Nanobody variants against a Methanothrix KEOPS complex subunit

The target is a KEOPS complex subunit from Methanothrix.

Target sequence: MIYVKLIFSGSDVQEISKALEPDNLPSMNVSVQDDELIIELRAERIGTVLSTVDDLLMNIKVAEEAIGSSEV

Starting nanobody, numbered sequentially along the chain: QVQLQESGGGLVQAGGSLRLSCTTSGFTLTDYGLSWFRQAPGEEREFVGAIVGKRGRTDYADSVEGRFTISRDNAKNTFYLQMNSLKTEDTAVYYCARARYSNLVSTLPGAYDVWGQGTQVTVSS

Computed backbone of the complex, before any changes:
């Protein structure tokens, strides 16, 4: 069992969390605390973990850029 | 050019303390997540702890929580690992790393794009 934790810090983490919600996996725990988005996941294979983390990082980046555009 | 350099490693007796420094250049320290990893011979790099965000949120591996503390000094472009109550199991090469994406840290080494060269910590019984 492989455990991975990601912590993203920013002022828009509530909106980022909502933007991610349709794509969240059952094996993930996503929470927001203060200005931090906390994502925990567990998997049995490193390949599953790496692909899931890559997808999460891309989705977070896309959400962050979309939020930044709407604030202009 | 972005660079990280560890210092402060050495030999210490079990139960002792040691402070590692990671001096950085080429980026704003508070814009990126920063982490310490360690690697014992024959093992993969293991997450030790991280600091992220303007408030300096810290997170630690279970094996070091309560014993290790990460801090940063933004004026000196340096962040630190204070290691207390050291055990022989803490013997490893310690690396500092900068996260690939701004404002993010992870327990996975692949989330980091810049690494220091490492400093040896040896804990004797």

Every structure and binding outcome described here is a computed prediction, not a measurement.

1. The first mutant changes binder Asn103 to Leu and Val105 to Leu, both in CDR3. Asn103 rests against target Phe8 and Ser9, Val105 against Ile7, and their backbones hydrogen-bond to those of Ser9 and Ile7, respectively. Once both leucines are in the sequence, predicted affinity is much lower. No reliable complex emerges, so disturbed pairing with this target strand is only a possible cause. The starting design remains the current lead.

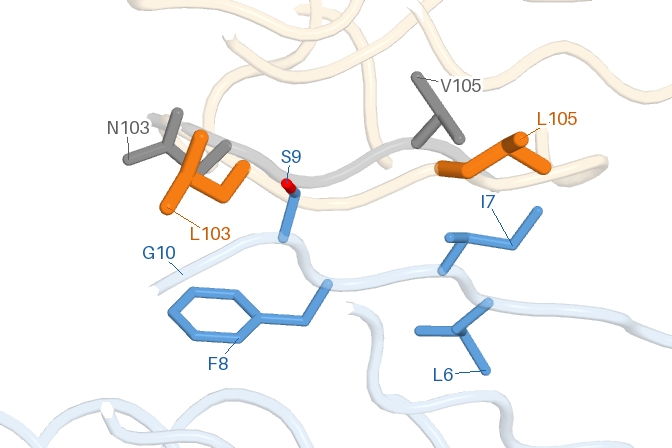
Asn103 to Leu and Val105 to Leu, overlaid on the earlier pose near target Ile7, Phe8 and Ser9, with old side chains gray, new ones orange and target residues blue. Here and below, any dashes link polar atoms that lie close in one sampled model; the discussion ignores those that don't recur across predictions.

2. In CDR2, the mutations are Arg55 to Tyr and Asp59 to Leu. Arg55 grazes target Asp34 and Asp35, while Asp59 lies against target Lys5 and Ile7 and forms a salt bridge with the lysine. Next to the current lead, this mutant is predicted to bind far worse. Its placement is uncertain, but leucine cannot keep the salt bridge, a plausible cost.

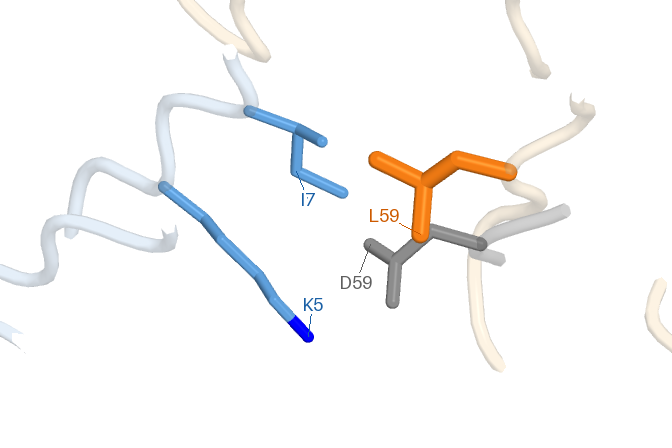
Asp59 to Leu, beside target Lys5 and Ile7.

3. This mutant takes Val52 to Gly and Ser102 to Tyr. Val52 sits against target Ile7 and Ser9, and Ser102 only brushes target Phe8. The predicted effect is to reduce binding. No dependable bound arrangement is available to explain it, though glycine may leave a gap where valine covers the target strand.

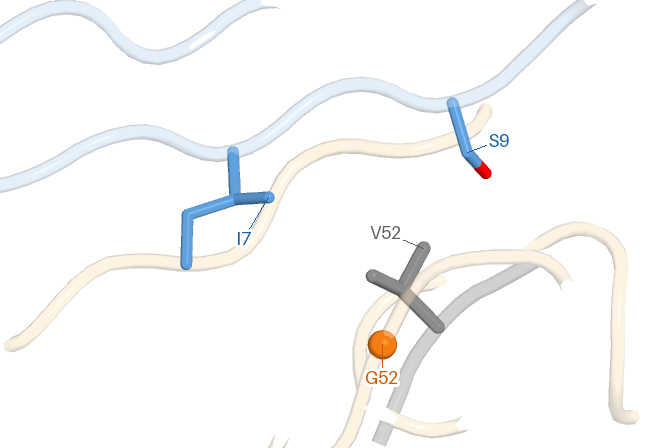
Val52 to Gly, beside target Ile7 and Ser9.

4. Binder Lys54 to Ser comes with Asn103 to Gly and Ser106 to Leu. Lys54 just reaches target Ser9, with which Asn103 pairs, and Ser106 touches target Leu6 and hydrogen-bonds to the Lys5 backbone. Together the mutations greatly weaken predicted binding. The binder cannot be placed reliably; a floppier CDR3 and crowding by leucine are both possible causes.

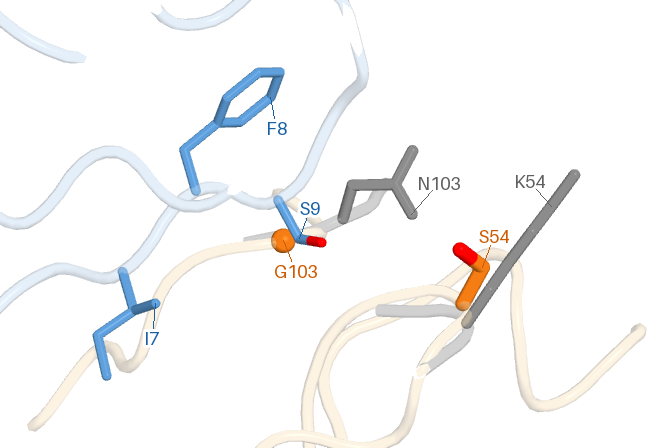
Asn103 to Gly and Lys54 to Ser, overlaid on the earlier pose near target Ile7, Phe8 and Ser9.

5. The mutations are Arg55 to Thr, Asp59 to Arg and Asn103 to Trp. The original residues respectively skim the target's Asp34 and Asp35, bridge to its Lys5, and meet its Phe8 and Ser9. Binding after these changes is, by prediction, sharply reduced. There is no trustworthy pose, but putting a positive arginine near target Lys5 probably contributes.

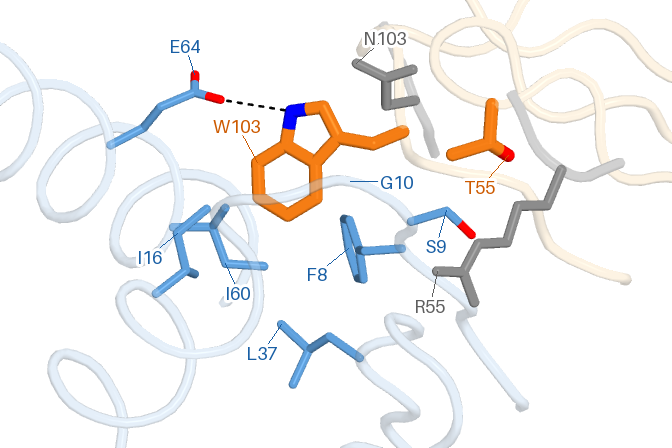
Asn103 to Trp and Arg55 to Thr, with target Phe8, Ser9, Ile60 and Glu64.

6. Further along CDR3, Thr107 to Trp accompanies Leu108 to Val. Thr107 lies against target Lys5 and hydrogen-bonds to its backbone through both main chain and side chain; Leu108 contacts target Val4 and Val53. Should the binder carry this pair, its affinity is expected to fall. The bound geometry is unresolved, although losing the threonine hydroxyl or the leucine's reach could each matter.

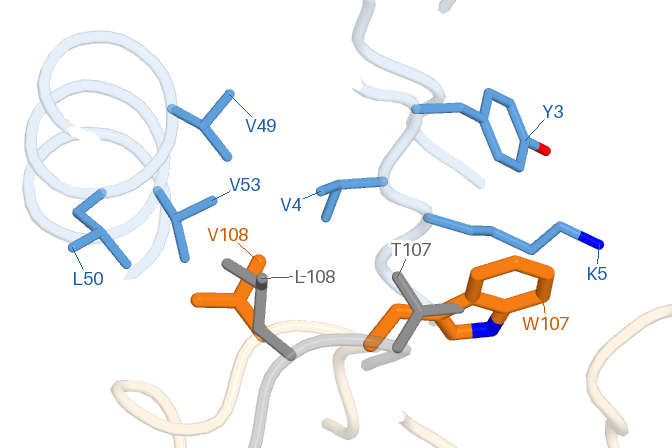
Thr107 to Trp and Leu108 to Val, near target Val4, Lys5 and Val53.

7. This mutant changes Ser106 to Val and Ala111 to Tyr in CDR3. Ser106 meets target Leu6 and the Lys5 backbone, whereas Ala111 has no consistent partner. With both in the sequence, predicted affinity is much higher, and the mutant becomes the current lead. Val106 gives up the hydrogen bond but touches both Leu6 and Val53 of the target. Tyr111 lies along the target helix at Leu50, Val53 and Leu57, hydrogen-bonding to Asp54 and the Leu50 backbone. The pair probably helps by burying nonpolar helix surface beside the strand.

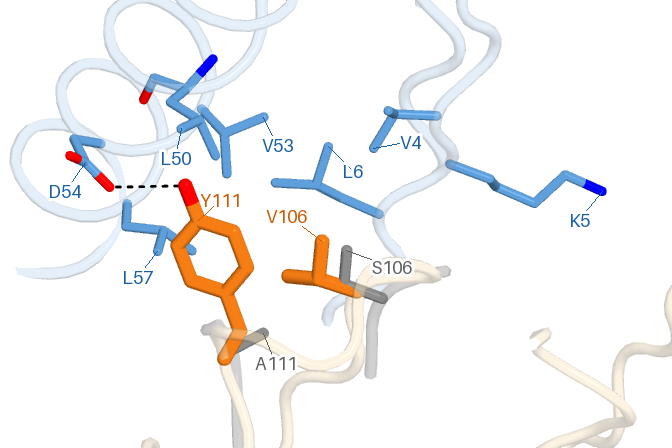
Ser106 to Val and Ala111 to Tyr, with target Leu6, Leu50, Val53, Asp54 and Leu57.

8. Val106 to Ser and Tyr111 to Leu replace the valine against target Leu6 and Val53 and the ring along the target helix. Compared with the current lead, the mutant is modelled as binding far worse. Ser106 regains its bond to the target Lys5 backbone but loses Val53, while Leu111 reaches only Val53. The restored hydrogen bond apparently cannot make up for the lost helix contacts.

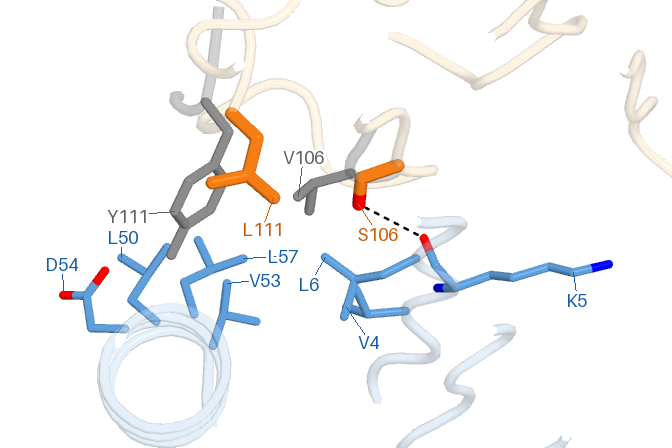
Tyr111 to Leu and Val106 to Ser, with target Lys5, Leu6, Leu50, Val53 and Leu57.

9. Here Asn103 to Gly joins Tyr111 to Leu. Asn103 pairs with the target Ser9 backbone, and Tyr111 spans the target helix from Leu50 to Leu57. What this does to predicted binding is cut it severely. No convincing complex forms in the model, suggesting that binder Val106 cannot compensate when both flanking sites change.

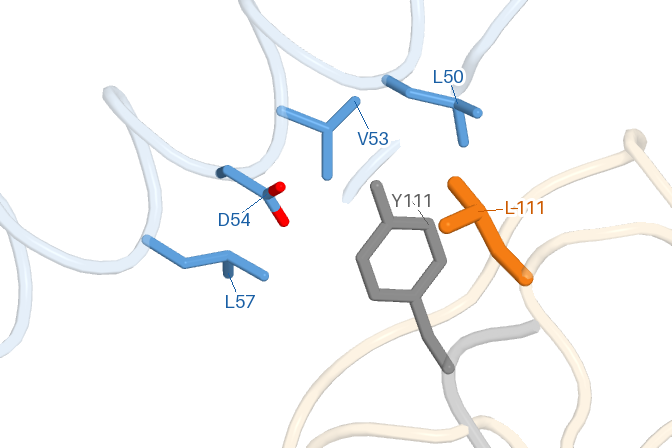
Tyr111 to Leu, facing target Leu50, Val53, Asp54 and Leu57.

10. The binder mutations are Gly53 to Ser in CDR2, at the fringe of target Ser9, and Thr107 to Val, at the hydrogen bonds to target Lys5. They greatly weaken computed binding. Ser53 remains marginal. Val107 keeps the main-chain bond and touches target Val4 and Lys5, but the side-chain bond disappears, and binder Val105 loses its packing against target Ile7. Since valine nearly matches threonine in shape, the missing hydroxyl is a reasonable suspect.

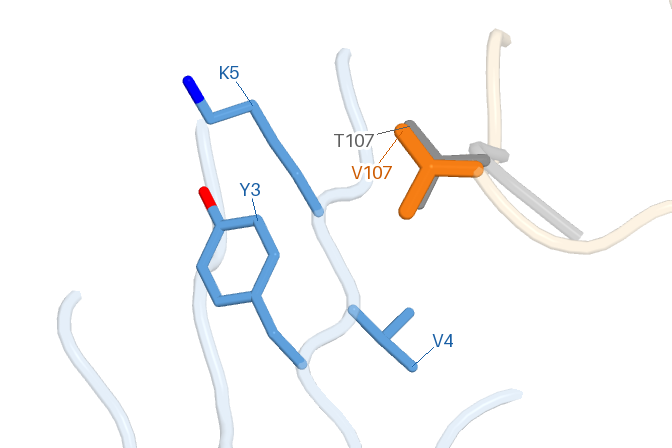
Thr107 to Val, beside target Tyr3, Val4 and Lys5.

11. This mutant takes Leu104 to Phe and Val105 to Met. Leu104 contacts target Phe8 and Leu57, and Val105 pairs with target Ile7. Predicted binding afterwards is about unchanged, and the current lead stays. Phe104 keeps only Leu57, while Met105 preserves the backbone bond and adds target Leu6. Binder Val106 loses target Val53, so gains and losses may cancel.

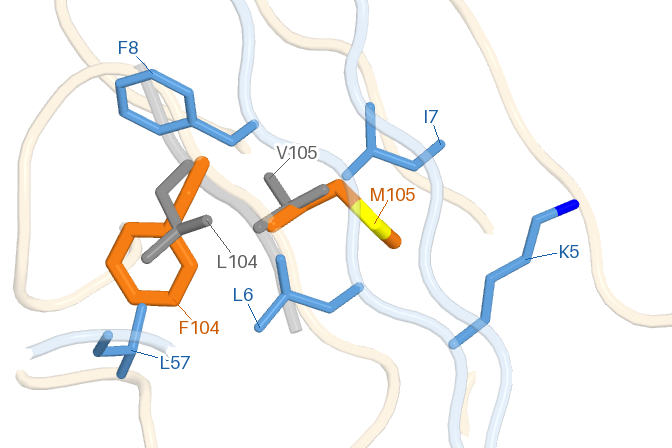
Leu104 to Phe and Val105 to Met, with target Leu6, Ile7, Phe8 and Leu57.

12. Asn103 to Trp and Tyr111 to Ile alter the residues that meet target Ser9 and the target helix, respectively. If the binder carries both, its affinity is predicted to fall steeply. The model settles on no clear pose, but isoleucine lacks tyrosine's reach and hydroxyl, and tryptophan may fit poorly beside the strand.

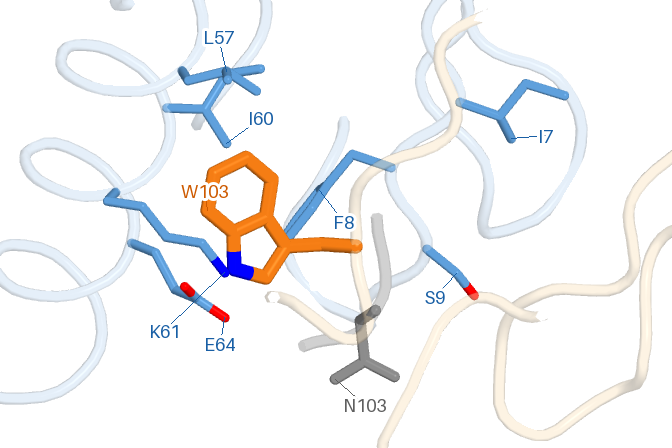
Asn103 to Trp, overlaid on the earlier pose near target Phe8, Ser9, Ile60 and Lys61.

13. The mutations are Leu104 to Val and Gly110 to Ala, both in CDR3. Leu104 rests on target Phe8 and Leu57; Gly110 makes no lasting contact. Once these are in place, predicted affinity is higher, making this the current lead. Val104 keeps both partners and adds target Leu6, while Ala110 grazes target Leu50. Valine may suit the extended backbone and alanine may stiffen the loop, but their contributions cannot be separated.

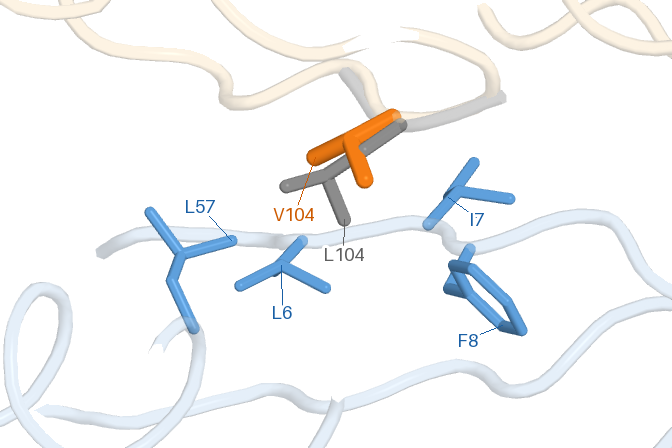
Leu104 to Val, among target Leu6, Phe8 and Leu57.

14. Binder Arg57 to Lys comes with Asp59 to Gly in CDR2. Arg57 hydrogen-bonds to target Gln33 and forms a salt bridge with Glu36, as Asp59 does with target Lys5. Next to the current lead, this mutant is expected to bind much worse. Lys57 touches Glu36 without either polar interaction, and Gly59 scarcely reaches target Ile7. Losing both charge pairs is the likely cause.

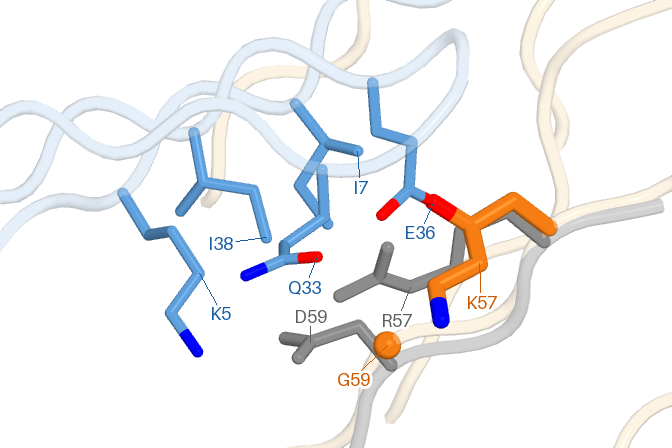
Arg57 to Lys and Asp59 to Gly, with target Lys5, Ile7, Gln33 and Glu36.

15. This mutant combines Arg55 to Lys, Val104 to Phe and Tyr111 to Phe. In the current lead, Arg55 bridges to target Asp35, Val104 contacts target Leu6, Phe8 and Leu57, and Tyr111 covers and hydrogen-bonds to the helix. The modelled effect is to reduce binding. Lys55 loses the bridge, Phe104 loses Leu6, and Phe111 keeps its packing without the hydrogen bonds. These losses seem to outweigh a new salt bridge from binder Arg100 to target Asp54.

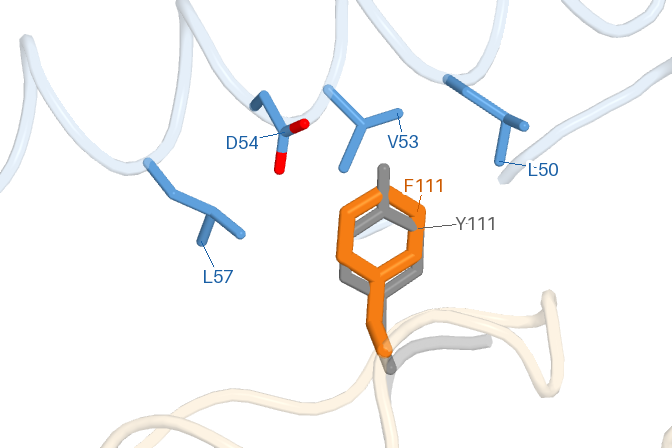
Tyr111 to Phe, against target Leu50, Val53, Asp54 and Leu57.

16. Binder Gly53 to Tyr and Tyr101 to Val change a residue skimming target Ser9 and a CDR3 residue resting on target Leu57. They leave predicted binding essentially unchanged, so the current lead is kept. Tyr53 settles against Ser9 and binder Arg55 gains a bridge to target Asp34. Val101 has no stable contact, and some packing on target Ile7 and Phe8 is lost, plausibly an even trade.

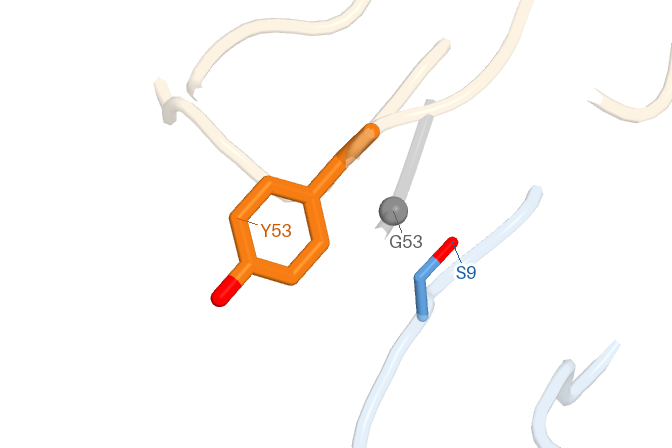
Gly53 to Tyr, beside target Ser9.

17. The mutations are Asp59 to Arg, at the salt bridge with target Lys5, and Tyr101 to Phe, against target Leu57. Binding after this pair is computed to be greatly reduced. Phe101 keeps its contact, while Arg59 stays on target Ile7 but leaves Lys5 and bridges to target Glu36. The new charge pair appears to be a poor substitute for the old one.

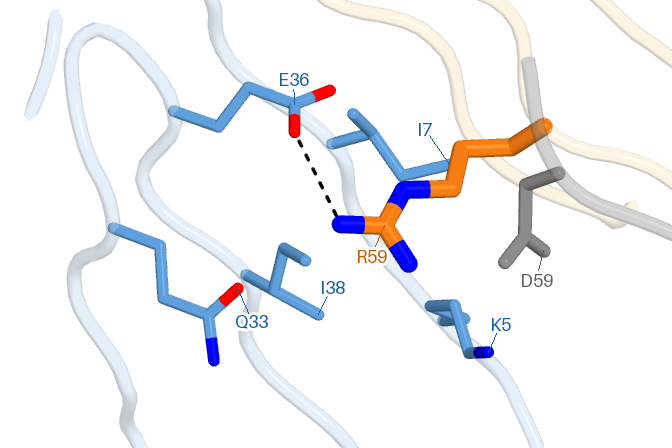
Asp59 to Arg, with target Lys5, Ile7 and Glu36.

18. This mutant takes Leu108 to Ala and Tyr111 to Met. Leu108 touches target Val4, and Tyr111 engages target Leu50, Val53, Asp54 and Leu57. Should the binder carry both, its predicted affinity drops sharply. Ala108 has no regular partner, and Met111 retains Leu50 and Val53 without hydrogen bonds. Reduced coverage of this patch probably outweighs the polar contacts gained elsewhere.

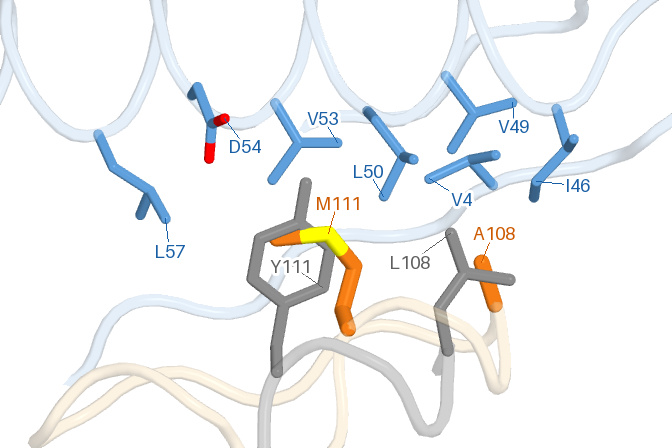
Tyr111 to Met and Leu108 to Ala, with target Val4, Leu50, Val53 and Leu57.

19. Binder Arg57 to Tyr accompanies Tyr101 to Glu and Ser102 to Lys. Arg57 engages target Gln33 and Glu36, Tyr101 touches target Leu57, and Ser102 has no consistent contact. With all three in the sequence, predicted affinity is higher, and this becomes the current lead. Tyr57 lies against target Ile7 and Glu36, Glu101 forms a salt bridge with target Lys61, and Lys102 finds no steady partner. The new packing and charge pair may both help, though neither is tested alone.

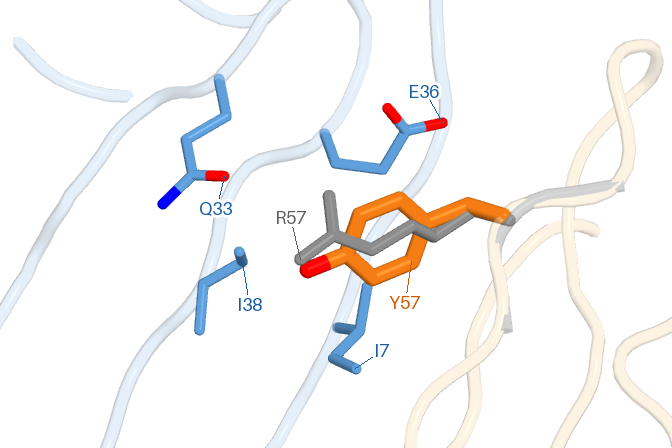
Arg57 to Tyr, with target Ile7, Gln33 and Glu36.

Mutant 19 is the best design overall and is predicted to bind far better than the start. It carries Arg57 to Tyr, Tyr101 to Glu, Ser102 to Lys, Leu104 to Val, Ser106 to Val, Gly110 to Ala and Ala111 to Tyr.

Final sequence: QVQLQESGGGLVQAGGSLRLSCTTSGFTLTDYGLSWFRQAPGEEREFVGAIVGKRGYTDYADSVEGRFTISRDNAKNTFYLQMNSLKTEDTAVYYCARAREKNVVVTLPAYYDVWGQGTQVTVSS

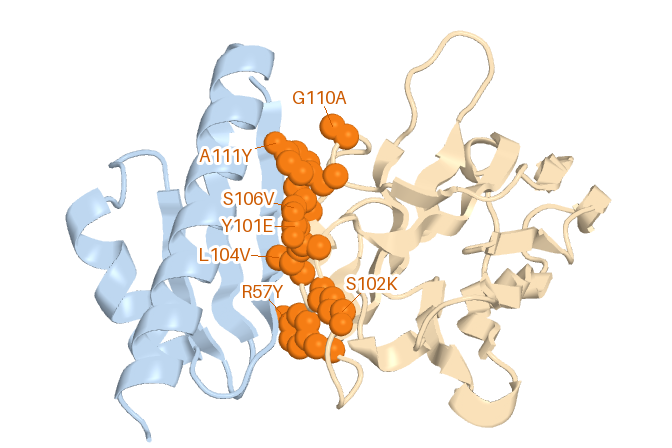
The final complex, with the target pale blue, the binder pale orange and side chains that differ from the start as orange spheres.

The predictions favor a CDR3 that pairs with the target strand while covering the neighboring helix. Because every mutant combines changes, preferences at single positions are inferences. Binder Asn103, Val105 and Thr107 make the backbone bonds to target Ser9, Ile7 and Lys5, with the threonine hydroxyl adding support. Compact nonpolar side chains suit binder positions 104 and 106, and Leu108 reaches target Val4. Binder position 111 favors tyrosine, whose ring covers target Leu50, Val53 and Leu57 while its hydroxyl bonds to Asp54.

Around this core, the predictions favor complementary charges: binder Asp59 opposite target Lys5, binder Glu101 opposite target Lys61, and binder Arg55 near target Asp34 and Asp35. An aromatic ring fits at binder position 57, and positions 101 and 105 appear to allow some variety. The binder changes to avoid, seen only in mutants with weaker predicted binding, include replacing Asp59 or Asn103, removing the Thr107 hydroxyl, shortening Leu108, and exchanging Tyr111 for a nonaromatic side chain.